Biochemist: What surface does the binder cover on our target, a beta-hydroxyacyl-ACP dehydratase from unclassified Elusimicrobiota?

The target sequence, possibly a single domain, is: MNTLKHDAAAGLKDFASPRKGEIEAVFLFPSELAVFSGHFPGRPIVPGILELEMVRAVMERFTGAALRLVSVEKAKFLREVKPGDRILLSLSFTSSGGRFSVKGKSSVGEEKAAQIELTLESEKVNIP

The starting 92-residue minibinder is: NAIKFLIIMIELILEFLEQFDLDGDDDSPITFEVSIPPVPFDEDEFKPFIDKKLAKIINAFFYGDEFTFTKKELKKLKKEFKKALKELKAQQ

A model of the two together, with the target as the first chain:
């Protein structure tokens, strides 16, 4: 099992689609997750690559399809995210030909944490 | 210890890199942009075990830094990380 994929899915607590092409999701990563194995004492952080995996995890849950990461157009990390932080992730996406163009913004409380733009591709297309 | 920590971090980076189609015609770069200084691990602690260039790239993937990688560069990095991982595991 992929550690990043497993831990991103485990961190996803809830999601909903308030409008077409939009998703709101909540993440929380407990410090016991495998991705935090061997982290420095007193300074565990959610790695940037795990924040990117959050977007894919939400899109897989929403679409019901296995998705792979084709490209990252933007990944801007504005503050540290720590295990135990409640992360709000807001996504907007468009789709064409089995590809999803996704823009995501995450926050912890009222503080912006990340701005992400990436492209996902369906491995088994069941989504129009 | 430092070797075990490096093994875990490299395995996560390789897992992340396996998602990309590095042989495709898509020329989209991977860009990390940081508005707050990253919180790096101490590269000097890892110097005896891993190349300084690779240590900086590990910091970029975990804590963020401004890097843009071409698919060719990612292929090379993937090979370098696999070699480093093999050497680190041999030291355990």
């Amino acid at each position: 099992m992929n550690t990043l994929k497993h831990d991103a899915a485990a961190g996803l607590k809830d999601f909903a689609s308030p409008r077409k092409g939009e998703i709101e999701a909540v993440f929380l990563f407990p410090s016991e997750l495998a991705v935090f194995s061997g982290h420095f004492p007193g300074r565990p952080i959610v790695p940037g690559i795990l924040e990117l995996e959050m977007v894919r995890a939400v899109m897989e849950r929403f679409t019901g399809a296995a998705l792979r990461l084709v490209s990252v157009e933007k990944a801007k990390f504005l503050r540290e995210v720590k295990p135990g932080d409640r992360i709000l992730l807001s996504l907007s996406f468009t789709s064409s030909g089995g590809r999803f163009s996704v823009k995501g913004k995450s926050s912890v409380g009222e503080e912006k944490a990340a701005q992400i733009e990436l492209t996902l591709e369906s491995e088994k297309v069941n989504i129009p | 210890n430092a070797i075990k920590f490096l093994i875990i971090m490299i395995e996560l980076i390789l897992e992340f890199l396996e998602q990309f189609d590095l042989d495709g015609d898509d020329d989209s770069p991977i860009t990390f942009e940081v508005s707050i200084p990253p919180v790096p691990f101490d590269e000097d602690e890892f110097k005896p075990f891993i190349d300084k260039k690779l240590a900086k790239i590990i910091n970029a993937f975990f804590y963020g830094d401004e890097f843009t990688f071409t698919k060719k560069e990612l292929k090379k990095l993937k090979k370098e990380f696999k070699k480093a991982l093999k050497e680190l595991k041999a030291q355990q």

Structural biologist: It covers the target's N-terminus, the loop around H39 and F40, a hydrophobic patch at I49 and L52, and the strand edge from L69 to F77. Every structure and binding effect here is computed, not measured.

Biochemist: Each step changes the baseline, our best binder so far. Give me a call on S28T/F61Y: keep, cut or indifferent?

Structural biologist: Cut; predicted binding worsens. Binder F61, in helix 3, rests against target I49 and shares a backbone hydrogen bond with it, while loop residue S28 only grazes target S71 and E73. The variant has no reliable pose. A hydroxyl may suit that hydrophobic spot poorly, but the changes cannot be separated.

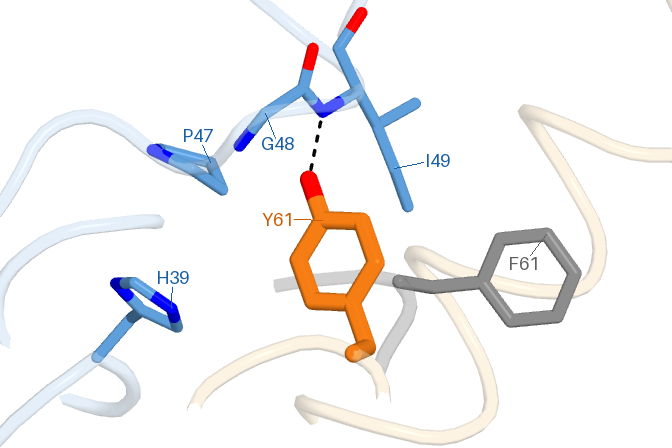
F61Y beside target H39, P47, G48 and I49, with the old side chain gray, the new one orange and target residues blue. Dashes in these pictures mark polar contacts in a single prediction; the discussion ignores those that don't recur across predictions.

Biochemist: In which direction does Q19N/I36G push binding?

Structural biologist: Nowhere much, in the prediction. In helix 1, Q19 hydrogen-bonds to target E53 and R56; the shorter asparagine bonds to E53 and N2 instead. Glycine at loop position 36 gives up packing against target L78 and R79. The baseline stays.

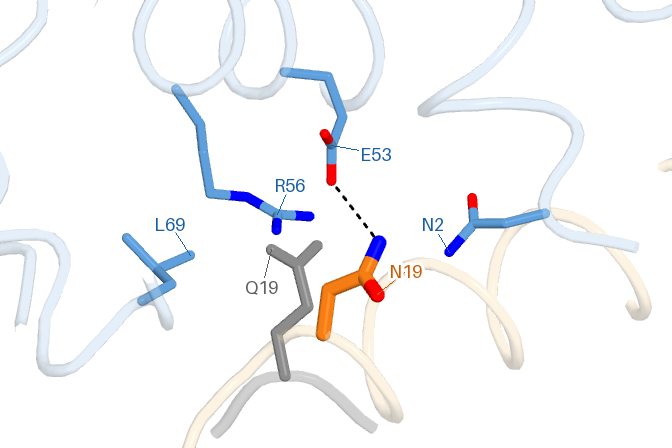
Q19N with target N2, E53, R56 and L69.

Biochemist: True or false: E15F/I30V changes binding very little.

Structural biologist: False; predicted binding deteriorates sharply, so we drop it. Binder E15, in helix 1, hydrogen-bonds to the backbone of target T3, L4 and K5, and strand residue I30 lies against target V72. The variant cannot be placed confidently. A phenyl ring cannot accept those bonds, a plausible cause, though valine also trims a hydrophobic contact.

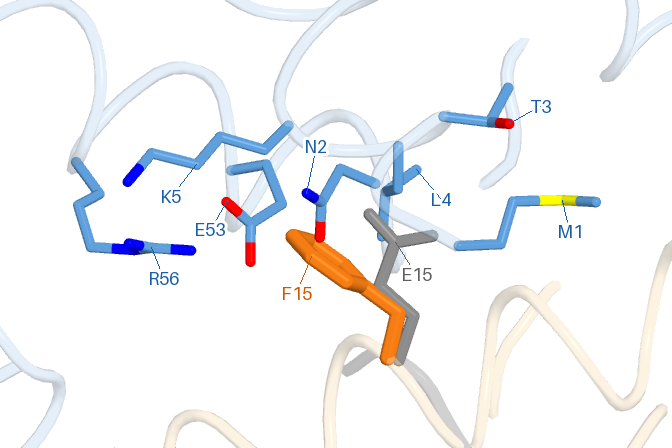
E15F with target N2, T3, L4 and K5.

Biochemist: Where does F5R/D21N stand relative to the baseline?

Structural biologist: Ahead in predicted binding, and it becomes the baseline. Near the start of helix 1, F5 lies against target G38 and F40; arginine contacts G38 and H39. Loop residue 21 loses its charge and brushes target L69 instead of R68. Binder T31 gains a backbone bond to target V72, but other backbone bonds go, so the cause is unclear.

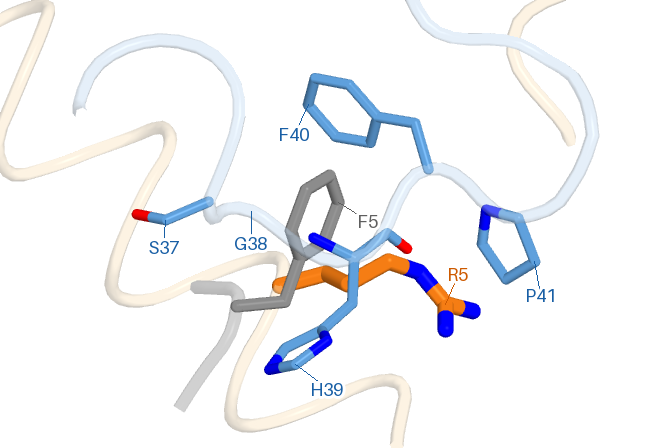
F5R with target G38, H39 and F40.

Biochemist: Is R5Y/S35L expected to keep, gain or lose binding?

Structural biologist: Likely to keep it, and the baseline stands. Tyrosine retains target G38 but lets go of H39. In the loop after the binder's strand, S35 contacts target K76, whereas leucine merely skims F77. Neither hydrophobic side chain finds new packing.

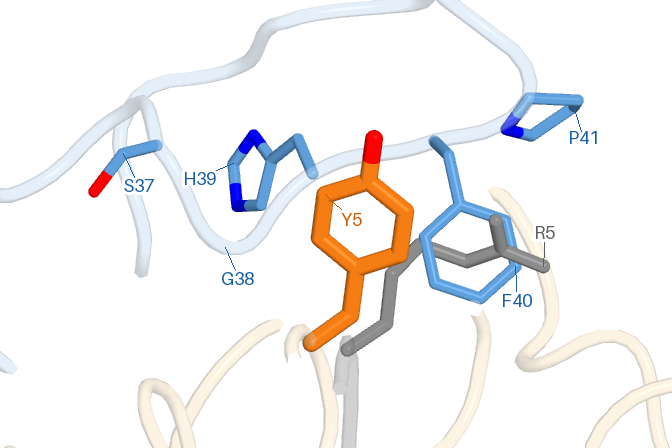
R5Y with target G38, H39 and F40.

Biochemist: Is the binder improved by R5M/F62M?

Structural biologist: It appears not; predicted binding is about the same, so neither is adopted. Methionine at 5 has no lasting target contact, suggesting that this position contributes little. In helix 3, M62 preserves phenylalanine's packing on target P47 and backbone bond to G48, and also reaches I49.

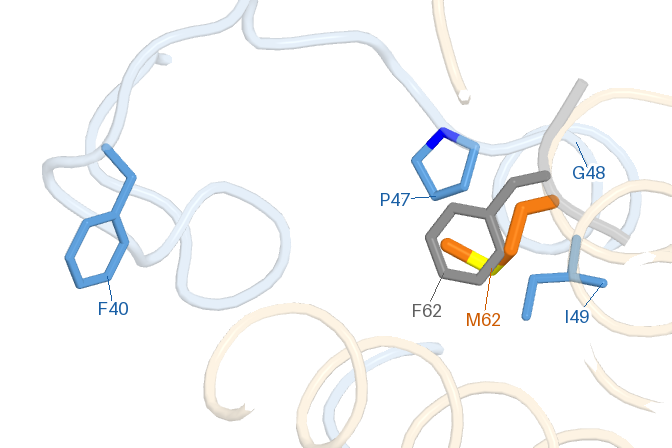
F62M with target P47, G48 and I49.

Biochemist: Keep, cut or indifferent on E15Y/Y63F?

Structural biologist: Cut; predicted binding is far worse, with no dependable pose. Binder E15 was bonded to the backbone of target T3 and L4, and Y63, in helix 3, lay against target I45. Both aromatics at 15 accompany large losses, so I suspect the target's N-terminus prefers a carboxylate to a ring. The missing hydroxyl at 63 could also matter.

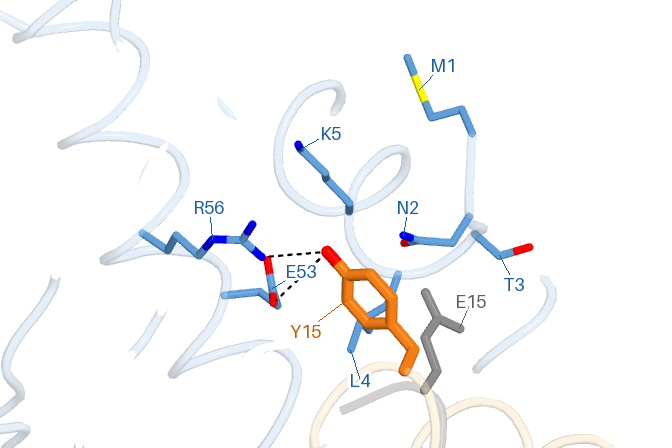
E15Y with target M1, N2, T3 and L4.

Biochemist: Which way does F16R/E18P push binding?

Structural biologist: Steeply downward in the prediction, so it is discarded. Binder F16 nestles among target L4, I49, L52 and L69, while E18 has no stable contact. No trustworthy pose emerges. Arginine would put a charge in a hydrophobic pocket, and proline could disrupt helix 1; either might suffice.

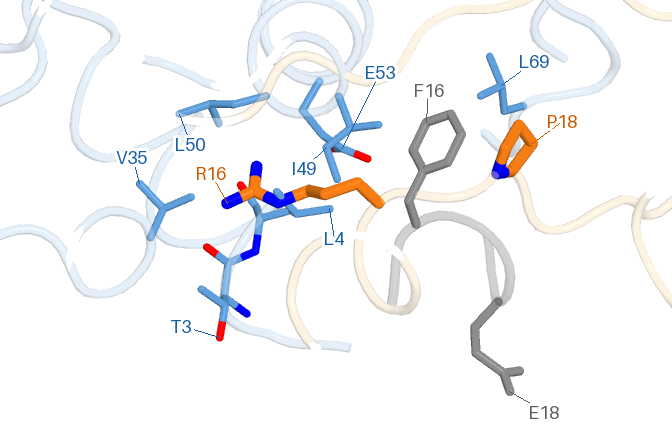
F16R/E18P laid onto the earlier design's pose, with target L4, I49 and L69.

Biochemist: True or false: Q19L/T31V makes little difference.

Structural biologist: False; predicted binding improves, and both carry forward. Leucine surrenders glutamine's hydrogen bonds to target E53 and R56, but packs against K5 and L69 and makes a backbone bond to L69. In the binder's strand, V31 keeps its backbone bond to target V72 and loses the one to A75. Packing may compensate for the polar bonds at 19, though valine's strand preference could also help.

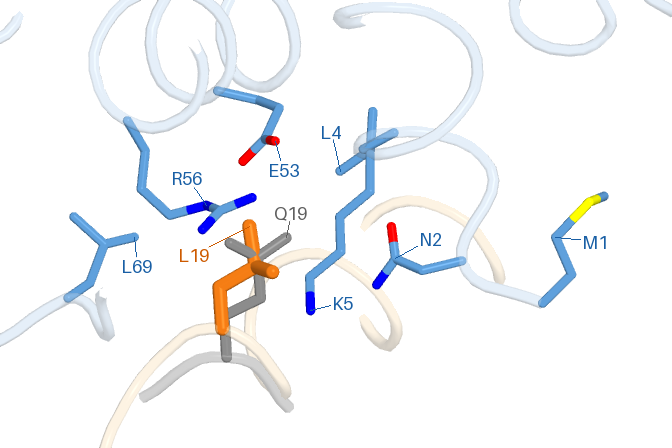
Q19L with target K5, E53, R56 and L69.

Biochemist: How does D26K/V34R compare with the baseline?

Structural biologist: It comes out ahead in predicted binding and takes over. Both are binder loop positions without steady target contacts beforehand. Afterwards K26 still has none, and R34 just brushes target K76. The binder becomes more positive, but the contacts do not explain the gain.

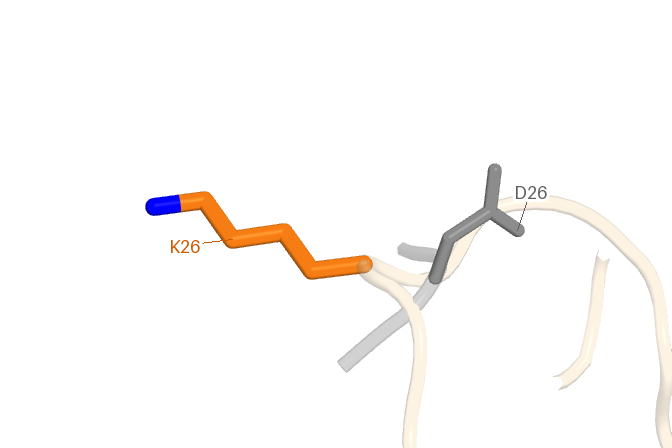
D26K, with no target residue close enough to draw.

Biochemist: Should E15D/F20V/P29G keep, gain or lose binding?

Structural biologist: It is expected to gain, and all three join the baseline. Aspartate keeps a carboxylate at 15 and the bond to target T3's backbone. Loop residue V20 holds target L69 but releases V70 and V72. Replacing proline at 29 frees a backbone NH, and G29 bonds to target V72, plausibly extending the strand pairing. Binder E18 also bonds to target N2, and binder K71 to the backbone of target V70. No single change can claim the credit.

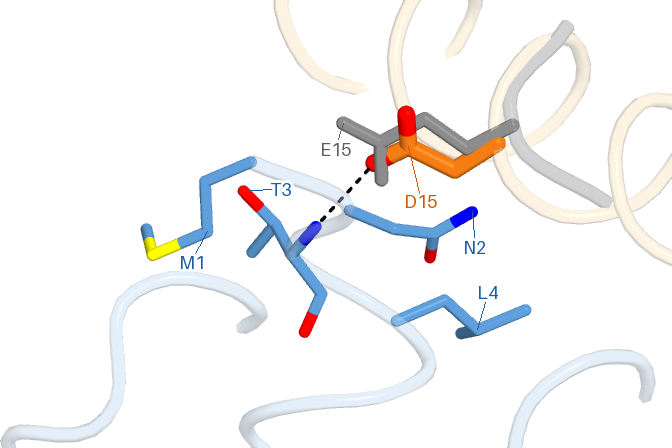
E15D with target M1, N2, T3 and L4.

Biochemist: Does S35E/I36N improve the binder?

Structural biologist: It appears not; predicted binding falls heavily, and we leave it. Binder S35 hydrogen-bonds to target F77's backbone. Glutamate makes a backbone bond there and a salt bridge to K76, but N36 loses isoleucine's light touch on F77 and L78. Binder E33 leaves target K74, and binder K71 loses target V70. The salt bridge may come at a cost elsewhere.

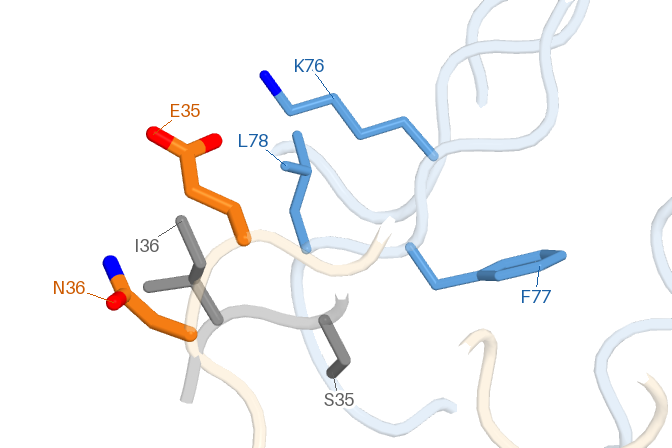
S35E/I36N with target K76, F77 and L78.

Biochemist: What is your call on V39E/F62M?

Structural biologist: Indifferent; predicted binding is flat, and the baseline holds. Loop residue V39 has no steady partner, while glutamate forms a salt bridge with target R43. Binder M62 adds target H39 and I49 to the P47 contact. Exposed salt bridges often yield little, since water competes for both charges.

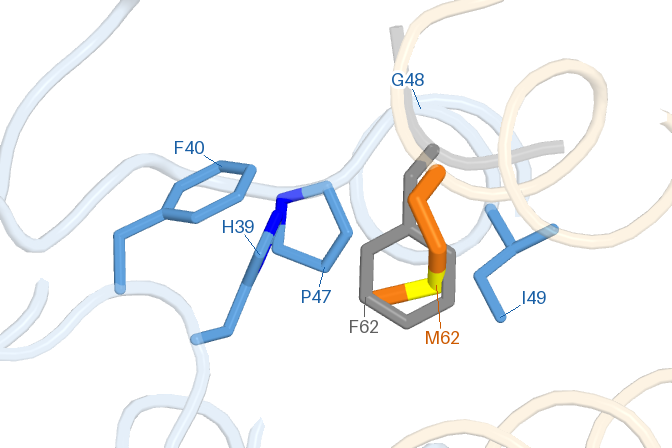
F62M with target H39, P47, G48 and I49.

Biochemist: Where does L19F/Y63M send binding?

Structural biologist: Far downward, as modelled, so it is set aside. F19 keeps leucine's contacts with target K5 and R56 and adds N2; M63 keeps tyrosine's with target F40 and I45 and adds H39. Binder K71 loses its bond to target V70, but these contacts hardly explain so large a drop. The ring may be too bulky at 19, or tyrosine may matter at 63.

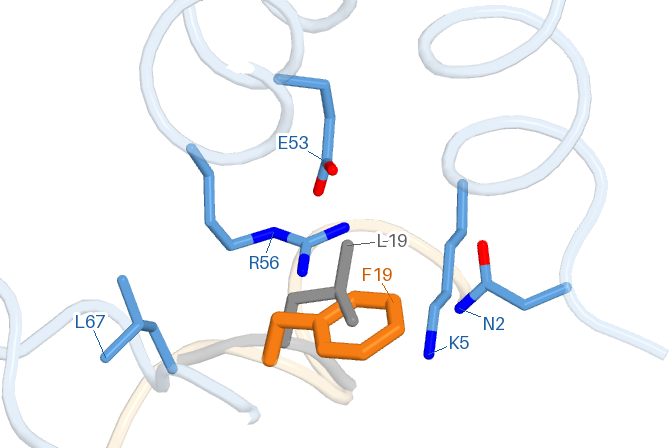
L19F with target N2, K5 and R56.

Biochemist: True or false: F46Y/F62M leaves binding much as it is.

Structural biologist: False; predicted binding improves, and this becomes the baseline. Position 46, in helix 2, has no steady target contact with either ring. Binder M62 again reaches target H39 and I49, and binder D15 gains a bond to target L4's backbone. Earlier pairs containing F62M were level, so Y46 or the combination may matter, but neither is tested alone.

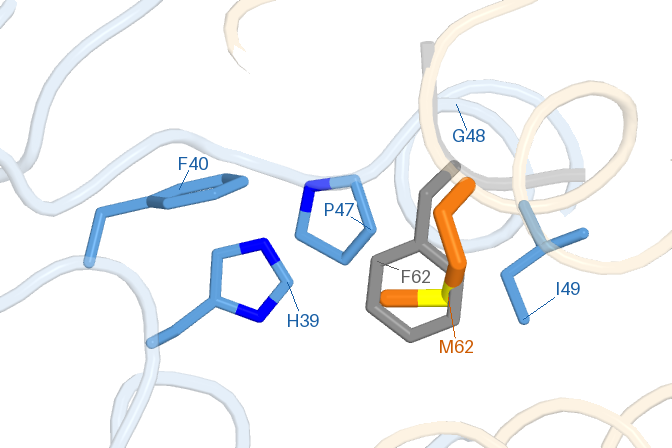
F62M with target H39, F40, P47 and I49.

Biochemist: Where does S35E/V39E stand against the baseline?

Structural biologist: Behind in predicted binding, so it is not kept. Binder S35 rests against target F77; glutamate again bridges to K76, while E39 finds no steady partner. Binder V31, E33 and P40 lose their packing on target E73, K74 and R43, respectively. Both pairs containing S35E lose ground, whereas V39E was in a level pair, which casts suspicion on glutamate at 35.

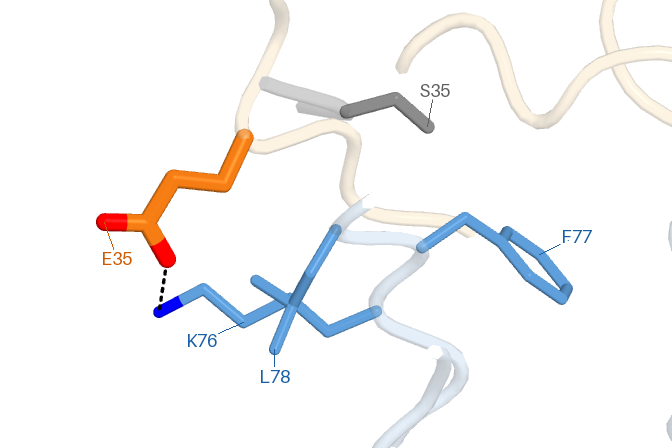
S35E with target K76, F77 and L78.

Biochemist: Which design is best overall?

Structural biologist: The baseline reached with F46Y/F62M. It has a confidently modelled interface and far better predicted binding than the start, and carries F5R/E15D/Q19L/F20V/D21N/D26K/P29G/T31V/V34R/F46Y/F62M.

Its sequence is: NAIKRLIIMIELILDFLELVNLDGDKDSGIVFERSIPPVPFDEDEYKPFIDKKLAKIINAFMYGDEFTFTKKELKKLKKEFKKALKELKAQQ

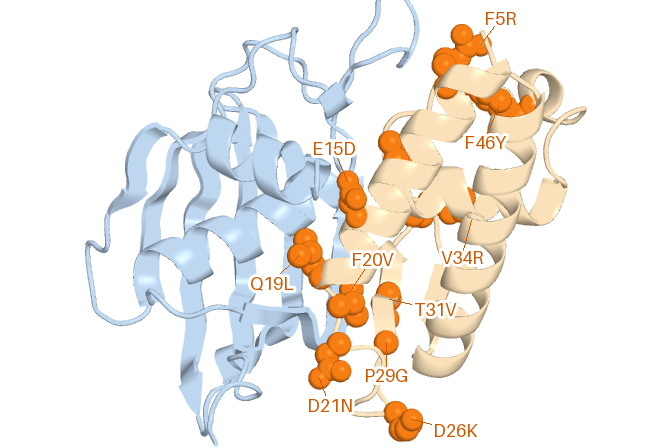
The final complex, with the target pale blue, the binder pale orange and side chains that differ from the start as orange spheres.

Biochemist: So what does this target want from a binder?

Structural biologist: The predictions favor a hydrophobic center: binder L12 against target L4 and V35, F16 among target L4, I49, L52 and L69, and F32 against target L52, A75 and F77. Around it, they favor a carboxylate at 15 for the target's N-terminal backbone and leucine at 19. Binder residues 29 to 36 supply backbone pairing with target V72, A75 and F77, with glycine at 29. In helix 3, the favored set is F61 on target I49, methionine or phenylalanine at 62 on target P47, and Y63 by target H39, F40 and I45. Position 5 is tolerant.

Since changes come in groups, the warnings are inferences. The predictions argue against rings at 15 or 19, charge at 16, proline within helix 1, glutamate at 35, tyrosine at 61 and replacing Y63. An added salt bridge is not enough to expect tighter binding.